Side-chain choices in a minibinder against a bacterial chaperone

The target is a molecular chaperone from Enterobacterales: MKLHRFFSATALLLATGIPATYASIQINTTRVIYHAAEKDISVQITNPGKYPVLLQSWTDDGNPEIKPDAMRTPFVLTPPLTRVNADAGQTLRLSYTGTALPTDRESVYWLNVLEIPPVGEKGTNQVQVAFRSRIKLFYRPVTLDDKGARTAIAQLRWQAQGNHIILSNPTAYYVSAVAVTATHAGKKTTIPADMLAPHGSLDLTLPFGVVADGLTVEAINDYGSSVTEPVNRL

The starting binder has 81 residues: MKKKYIVKKAEVEGEGEETFDILPGMSFEEVLEYLKEKGVKSHLALIEIYSPIKSKATIYFTKNGDKYTAILELKLEEVEQ

A model of the two together, with the target as the first chain:
């Protein structure tokens, strides 16, 4: 199956000895926004690979090590287990169960999709490769709109405390910050940041000798794109 | 243009005394071929995708009755043709 049939013309043109067992599904998004007004939402998956895969799908609350059947979240993801043939698609249906969540701020969860290629090919000495995609899932109450999410990045505030930067999120939205850039006298220093919870803050340590007069933040928006905004000082 | 997962950091631990030299800059496919050349006949690999720039692979394999685990930090990169 592998070299003759699966990799005939294409494998010889595109790959140097790459095994046919490598598979990667595509998810149509890098994060999911669950608007509370929706009864359910759809997540589209395609299998552009050469083999069928088994998909296992579940949500988690921030602990990626808990087994899917032991995890408890306010979401149901269906089907939890399905086969997706080569060049086929699968729709995952995500539904909020109605378990009480804050109505005045976003909540965050994660959507997991584990793909396992089939076994049992000729020559059972084959590599099995499984992929687990883990993307953010934001629950957005009806009081919060998408425009507020887009503008939340620009509403961050910062202050200096010694060699620390305190980055504050006064909004009801999560802000998926990835980095901040401090400026002083035309010099720029970039350090990593983390996602800011609604009404939360981060304490970031500047490198030795770095002073900040201005700050910009790089964050990932609802569409998975990087955006950069100046941050007003508190 | 095509994309491959490229090793950024690698660590191999195991029961046996054999050393497996997985180097930064290898593609994930090249790692599998390297293990095949070292006489490893089958593997189980789990690739965890957190973002386009942050992924992890864990490869469980056995050689001469000894169990090994390779932990790879990967980044999806564009490569030529």
């Amino acid at each position: 199956m592998k070299l003759h049939r699966f990799f005939s013309a294409t494998a010889l043109l595109l790959a140097t000895g790459i095994p046919a067992t490598y598979a990667s599904i595509q998810i149509n998004t890098t994060r999911v926004i669950y608007h509370a007004a929706e009864k359910d939402i759809s997540v589209q998956i395609t299998n552009p690979g050469k083999y069928p895969v088994l998909l296992q799908s579940w949500t988690d609350d921030g602990n990626p090590e808990i087994k899917p059947d032991a995890m408890r979240t306010p979401f149901v993801l269906t089907p939890p287990l399905t086969r997706v043939n080569a060049d086929a698609g699968q729709t995952l249906r995500l539904s909020y169960t109605g378990t009480a969540l804050p109505t005045d701020r976003e909540s965050v969860y994660w959507l997991n999709v584990l793909e396992i290629p089939p076994v049992g090919e000729k020559g059972t000495n084959q590599v099995q490769v499984a992929f687990r995609s883990r993307i953010k899932l934001f629950y957005r109450p009806v009081t919060l709109d998408d425009k507020g999410a887009r503008t939340a990045i620009a509403q961050l505030r910062w202050q200096a405390q010694g060699n620390h930067i305190i980055l504050s999120n006064p909004t009801a939205y999560y802000v998926s910050a990835v980095a901040v850039t401090a400026t002083h006298a035309g010099k720029k220093t970039t350090i990593p940041a983390d996602m800011l919870a609604p009404h939360g803050s981060l304490d970031l340590t500047l490198p030795f000798g770095v002073v900040a007069d201005g700050l910009t933040v790089e964050a990932i928006n609802d569409y998975g794109s990087s955006v950069t905004e100046p941050v007003n000082r508190l | 243009m095509k994309k491959k997962y490229i090793v950024k950091k690698a660590e191999v631990e195991g029961e046996g005394e054999e050393t497996f030299d997985i180097l930064p800059g290898m593609s994930f496919e090249e790692v599998l071929e390297y293990l095949k050349e070292k006489g490893v006949k089958s593997h189980l690999a789990l690739i965890e995708i957190y973002s386009p720039i942050k992924s992890k692979a864990t490869i469980y394999f056995t050689k001469n009755g000894d169990k090994y685990t390779a932990i790879l930090e990967l980044k999806l990169e564009e490569v030529e043709q």

The site centers on a target strand running from Val129 to Arg134, in which nonpolar Val129, Ala130 and Phe131 give way to Arg132, Ser133 and Arg134. Val127 and Gln128 lead into the strand, and a loop bearing Ile18, Thr21 and Tyr22 lies nearby. All structures and outcomes here come from computation, not experiment. Each round mutates the baseline, meaning the best design so far.

In round 1, Lys2→Glu leaves predicted affinity about as it is. The mutation reverses a charge on the binder's first strand, but neither version has a reliably modelled position on the target, so there are no contacts to compare. The starting design remains the baseline.

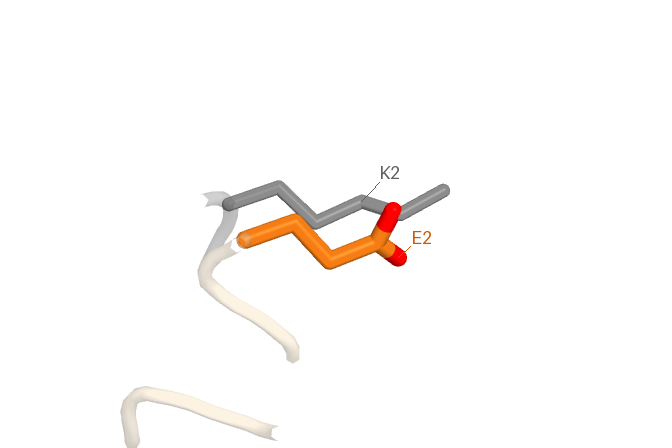
Lys2→Glu is shown with the old binder laid onto the new pose, the old side chain gray and the new one orange; target residues, blue in close-ups, are too distant to be drawn. These views use one predicted model apiece and draw its polar contacts as dashes; the description keeps to bonds found in a majority of the models.

In round 2, Glu48→Asp renders the binder stickier toward the target in the model. The complex now takes a definite shape, with Asp48, on the binder's second strand, resting against target Arg132 and forming a salt bridge to it. Both acids carry the same charge, so the shorter side chain probably places its carboxylate better. This variant becomes the baseline.

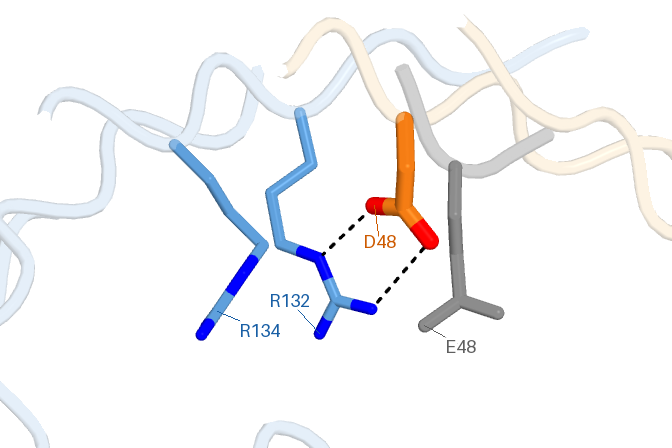
Glu48→Asp is shown with target Arg132 and Arg134.

Against that baseline, Leu46→Asp in round 3 is predicted to make a far poorer binder. Leu46, also on the second strand, lies against target Ala130 and Arg132, whereas the variant cannot be placed reliably. Despite the nearby arginine, this position seems to need nonpolar packing more than a complementary charge. Leucine stays.

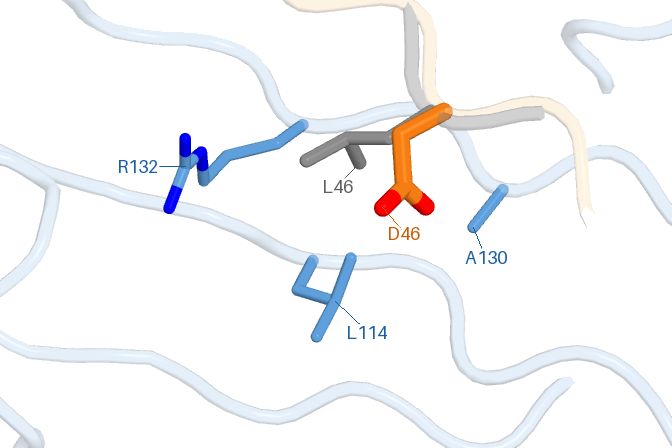
Leu46→Asp is laid onto the earlier design's pose, beside target Leu114, Ala130 and Arg132.

Per the model, binding after Asp48→Tyr in round 4 moves sharply downward. A bulky, neutral ring cannot reproduce the salt bridge to target Arg132, which may be why no clear binding mode remains. Aspartate is retained.

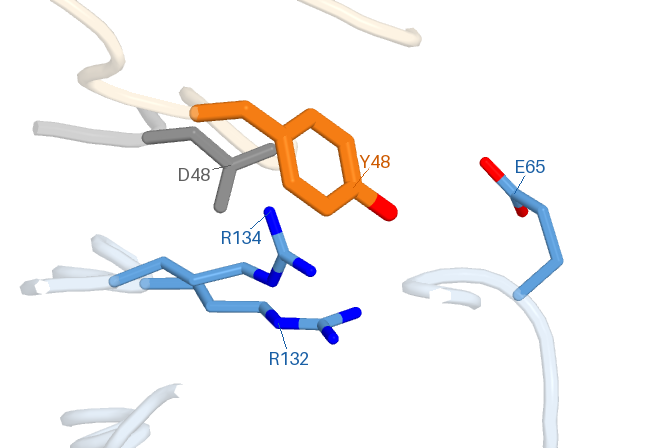
Asp48→Tyr appears with target Glu65, Arg132 and Arg134.

Round 5 tries Ala45→Glu, and predicted affinity worsens greatly. Binder Ala45 pairs its backbone with those of target Gln128 and Ala130 through hydrogen bonds, while its methyl group touches Val129. With glutamate the pose becomes uncertain, plausibly because a long, charged side chain fits badly in this close, nonpolar spot. The mutation is dropped.

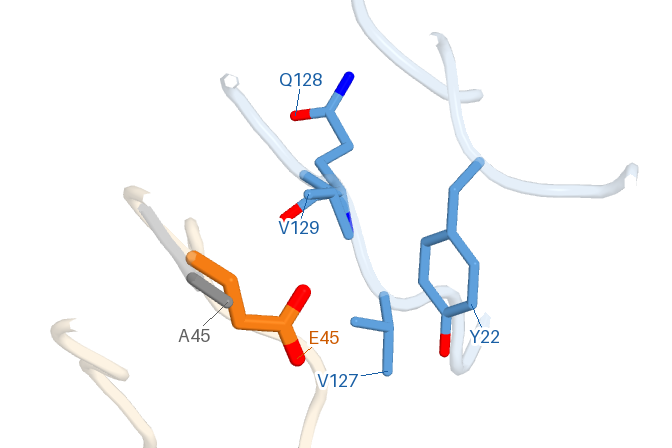
Ala45→Glu appears with target Tyr22, Val127, Gln128 and Val129.

In round 6, Lys3→Leu seems to hurt modelled binding. Neither side chain at this first-strand position keeps a steady contact with the target. The pose shifts and binder Ser42 comes to touch target Gln126, but these contacts do not explain the loss. Lysine stays.

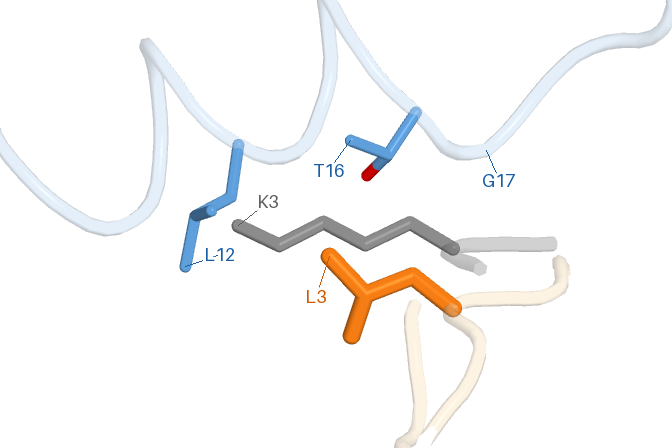
Lys3→Leu is shown with target Leu12, Thr16 and Gly17.

In round 7, Asp48→Gln greatly weakens predicted affinity. Glutamine can form hydrogen bonds but has no charge to pair with target Arg132, and the binder loses its defined placement. Taken with glutamate and tyrosine, this suggests that position 48 needs both negative charge and short reach. The baseline holds.

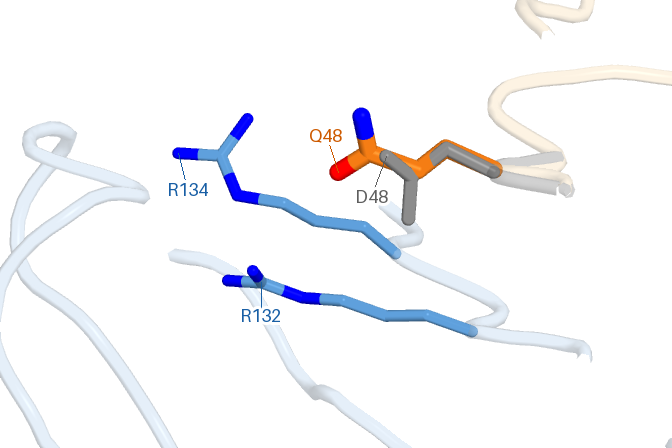
Asp48→Gln is shown with target Arg132 and Arg134.

In round 8, Ala45→Phe renders the modelled binder far less sticky. Where alanine sits neatly against target Val129, phenylalanine yields no dependable complex. The ring is nonpolar, so bulk alone may be enough to keep the strands from pairing. Alanine is kept.

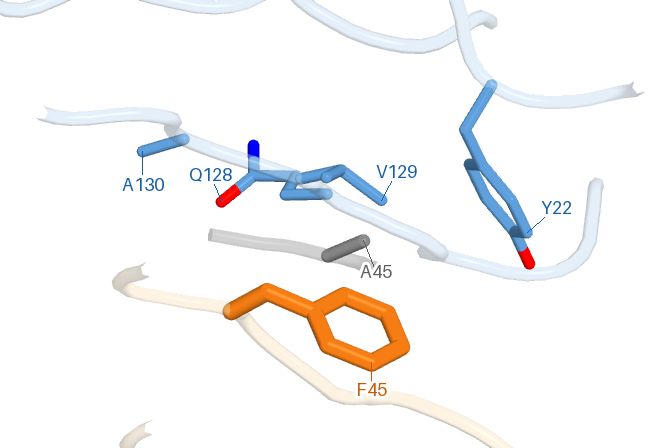
Ala45→Phe appears with target Tyr22, Gln128, Val129 and Ala130.

Against the baseline, Tyr50→Val in round 9 is predicted to give a poorer binder. Tyr50, farther along the second strand, leans on target Arg134, and with valine the pose is unresolved. A short aliphatic side chain probably offers arginine less than a broad aromatic face does. Tyrosine stays.

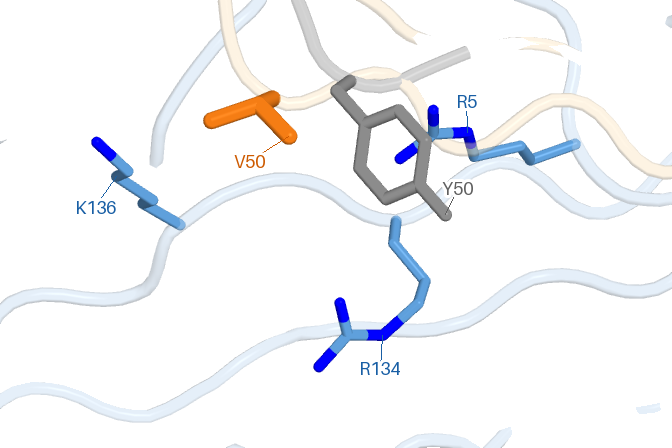
Tyr50→Val appears with target Arg5, Arg134 and Lys136.

Per the model, binding after Tyr50→Asp in round 10 moves neither up nor down appreciably. The binder adopts a different pose, in which Asp50 forms salt bridges with target Arg31 and Lys136 and a backbone hydrogen bond to Arg31. These may compensate for the ring's lost contact with Arg134. With no clear gain, the baseline keeps tyrosine.

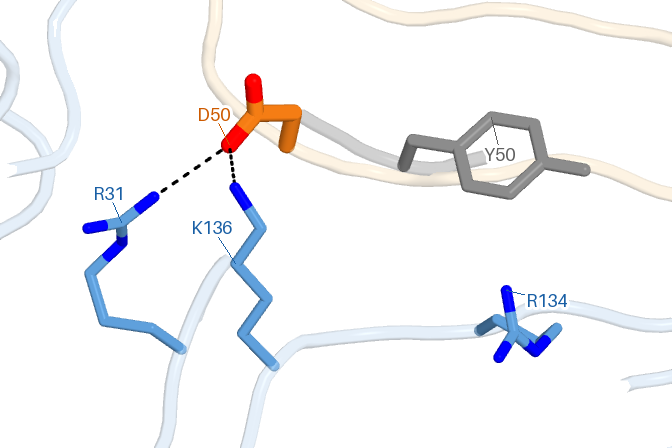
Tyr50→Asp is shown with target Arg31, Arg134 and Lys136.

Round 11 tries Leu44→Phe, and predicted affinity improves greatly. Leucine at this second-strand position touches only target Gln128, while phenylalanine also reaches Ala130. The pose shifts, so that binder Glu29 meets and hydrogen-bonds to target Thr21, and binder Ser42 touches target Gln126. The wider ring and the new seating probably both contribute. Phe44 joins Asp48 in the baseline.

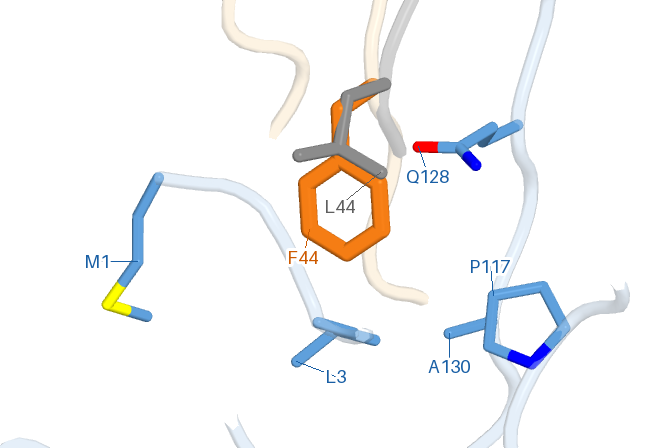
Leu44→Phe is shown with target Met1, Leu3, Pro117, Gln128 and Ala130.

In round 12, Phe28→His seems to hurt computed binding severely. Phe28 extends from the binder's first helix onto target Val129. Histidine lies against target Thr21 instead, and binder Leu32 loses its contact with target Val127. The smaller, more polar ring is likely a poor cover for this hydrophobic patch. Phenylalanine is retained.

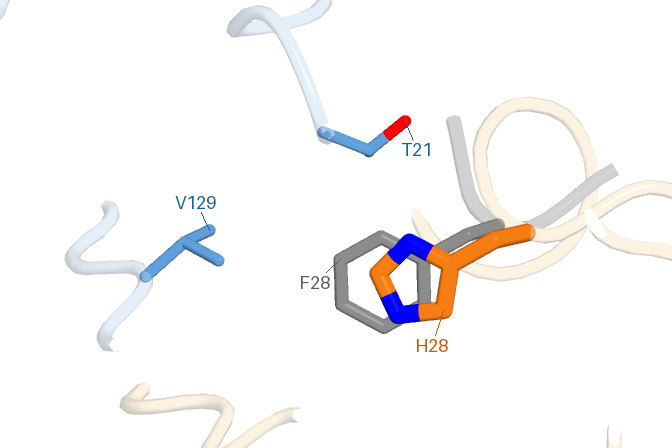
Phe28→His appears with target Thr21 and Val129.

In round 13, Ala45→Ile greatly weakens predicted affinity. Isoleucine keeps alanine's backbone hydrogen bonds and its contact with target Val129, and it adds Val127. However, the pose shifts, separating binder Phe28 from Val129 and binder Glu29 from target Thr21. Binder Tyr5, Phe28 and Phe44 pick up target Leu12, Thr16 and Pro117, respectively, evidently without making up the difference. Accommodating the extra bulk appears to cost the helix its usual contacts, and alanine stays.

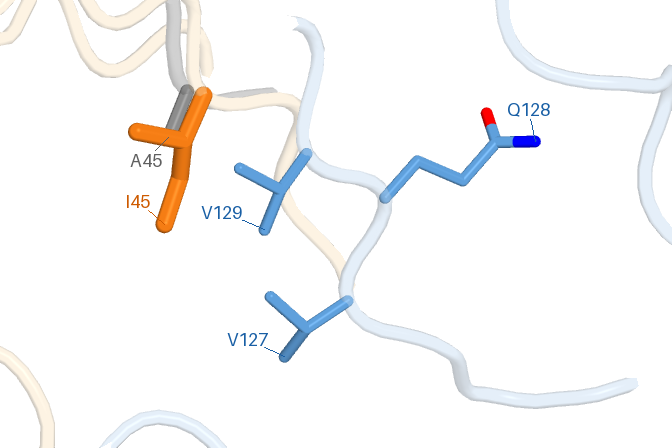
Ala45→Ile appears with target Val127, Gln128 and Val129.

In round 14, Leu46→Gly is predicted to render the binder far less sticky. Glycine has no side chain to lay against target Ala130 and Arg132, and its flexibility may also loosen the strand. As with aspartate, no convincing pose emerges, which points to the value of leucine's packing. The baseline is unchanged.

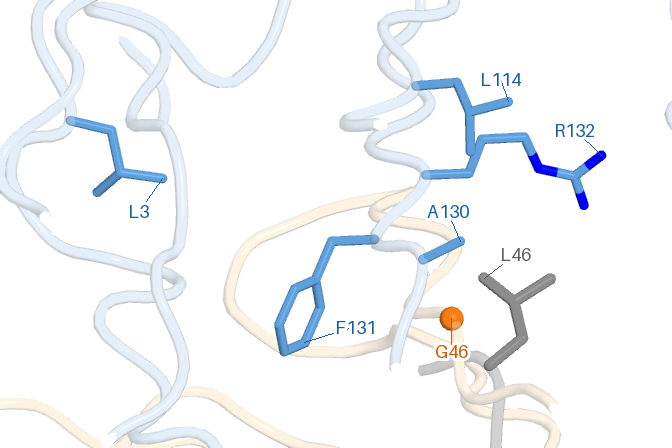
Leu46→Gly is shown with target Leu3, Leu114, Ala130, Phe131 and Arg132.

Against the baseline, Ile47→Tyr in round 15 is predicted to make a far poorer binder. Ile47 nestles against target Val129 and Phe131, and its backbone hydrogen-bonds to those of Ala130 and Arg132. The tyrosine variant has no well-defined placement, perhaps because its long, polar-tipped ring cannot fit where a compact, strand-favoring side chain does. Isoleucine is kept.

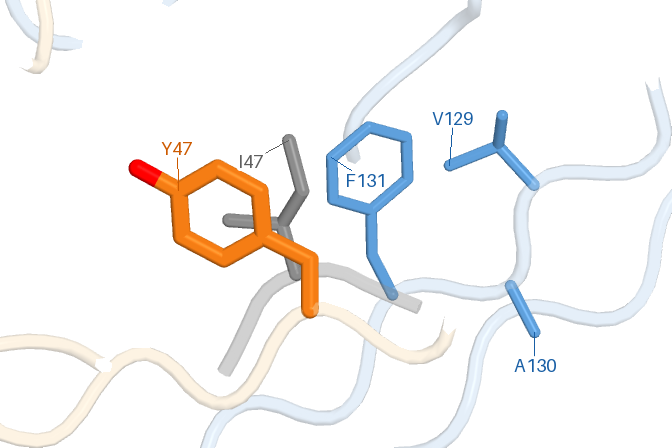
Ile47→Tyr is shown with target Val129, Ala130 and Phe131.

Per the model, binding after Ser42→Met in round 16 moves upward. Serine at this second-strand position touches target Gln126, whereas methionine rests on Val127. Neighboring binder His43 gives up its own contact with Val127 and its backbone hydrogen bonds to target Gln126 and Gln128. The flexible, nonpolar side chain apparently suits the valine well enough to outweigh those losses. Met42 enters the baseline.

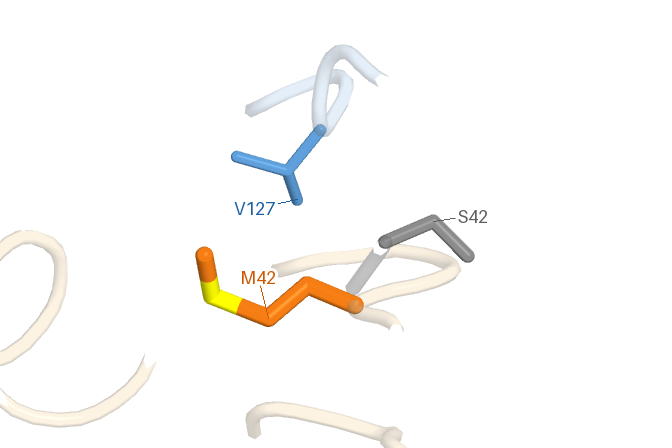
Ser42→Met appears beside target Val127, with the old binder laid onto the new pose.

Round 17 tries Ala45→Trp, and predicted affinity worsens greatly. The large indole replaces the methyl group that meets target Val129, and the model no longer settles on a complex. Crowding between the paired strands would account for this, as for glutamate, phenylalanine and isoleucine. Alanine remains.

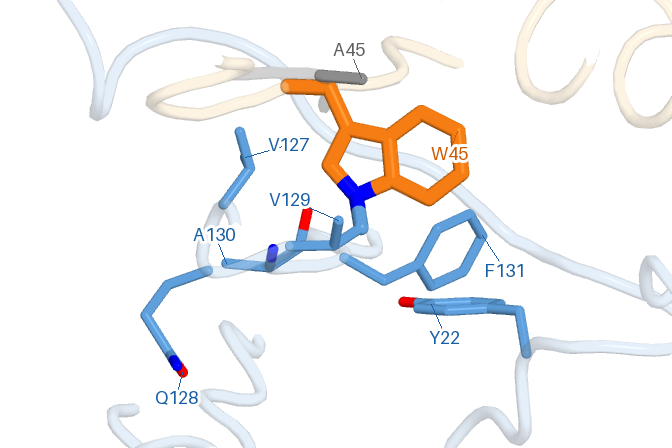
Ala45→Trp appears with target Tyr22 and Val127 through Phe131.

The best design overall is Ser42→Met + Leu44→Phe + Glu48→Asp, predicted to bind far better than the start: MKKKYIVKKAEVEGEGEETFDILPGMSFEEVLEYLKEKGVKMHFALIDIYSPIKSKATIYFTKNGDKYTAILELKLEEVEQ

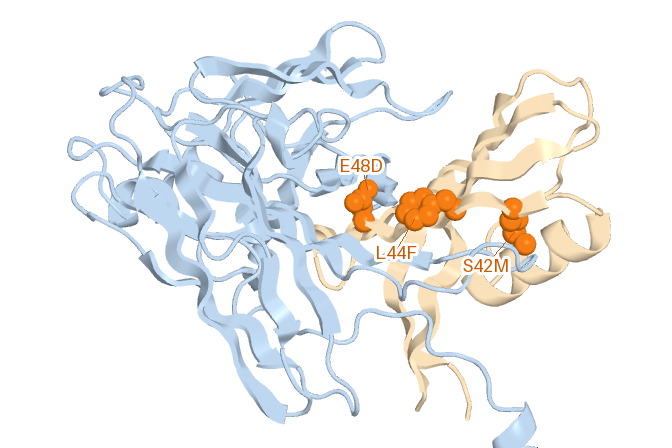
The final complex is shown with the target pale blue, the binder pale orange and the side chains that differ from the start as orange spheres.

Against this target, the predictions favor a binder strand whose Ala45, Ile47 and Ile49 pair backbone to backbone with target Gln128, Ala130, Arg132 and Arg134. On one face, they favor a small alanine at 45 and a compact isoleucine at 47, with Phe28 from the helix helping to cover target Val129. On the other, they favor an aromatic ring at 44 and leucine at 46 over target Ala130, followed by a short acid at 48 for target Arg132.

At the strand's ends, nonpolar Met42 suits target Val127, and Tyr50 suits target Arg134, although aspartate at 50 does about as well in another pose. Binder Ile49 also touches target Phe131, and binder Tyr5 and Glu29 meet the loop around target Thr21, but these positions are untested. The predictions argue against added bulk at 45, tyrosine at 47, aspartate or glycine at 46, longer or neutral residues at 48, valine at 50, histidine at 28 and, for unclear reasons, leucine at 3.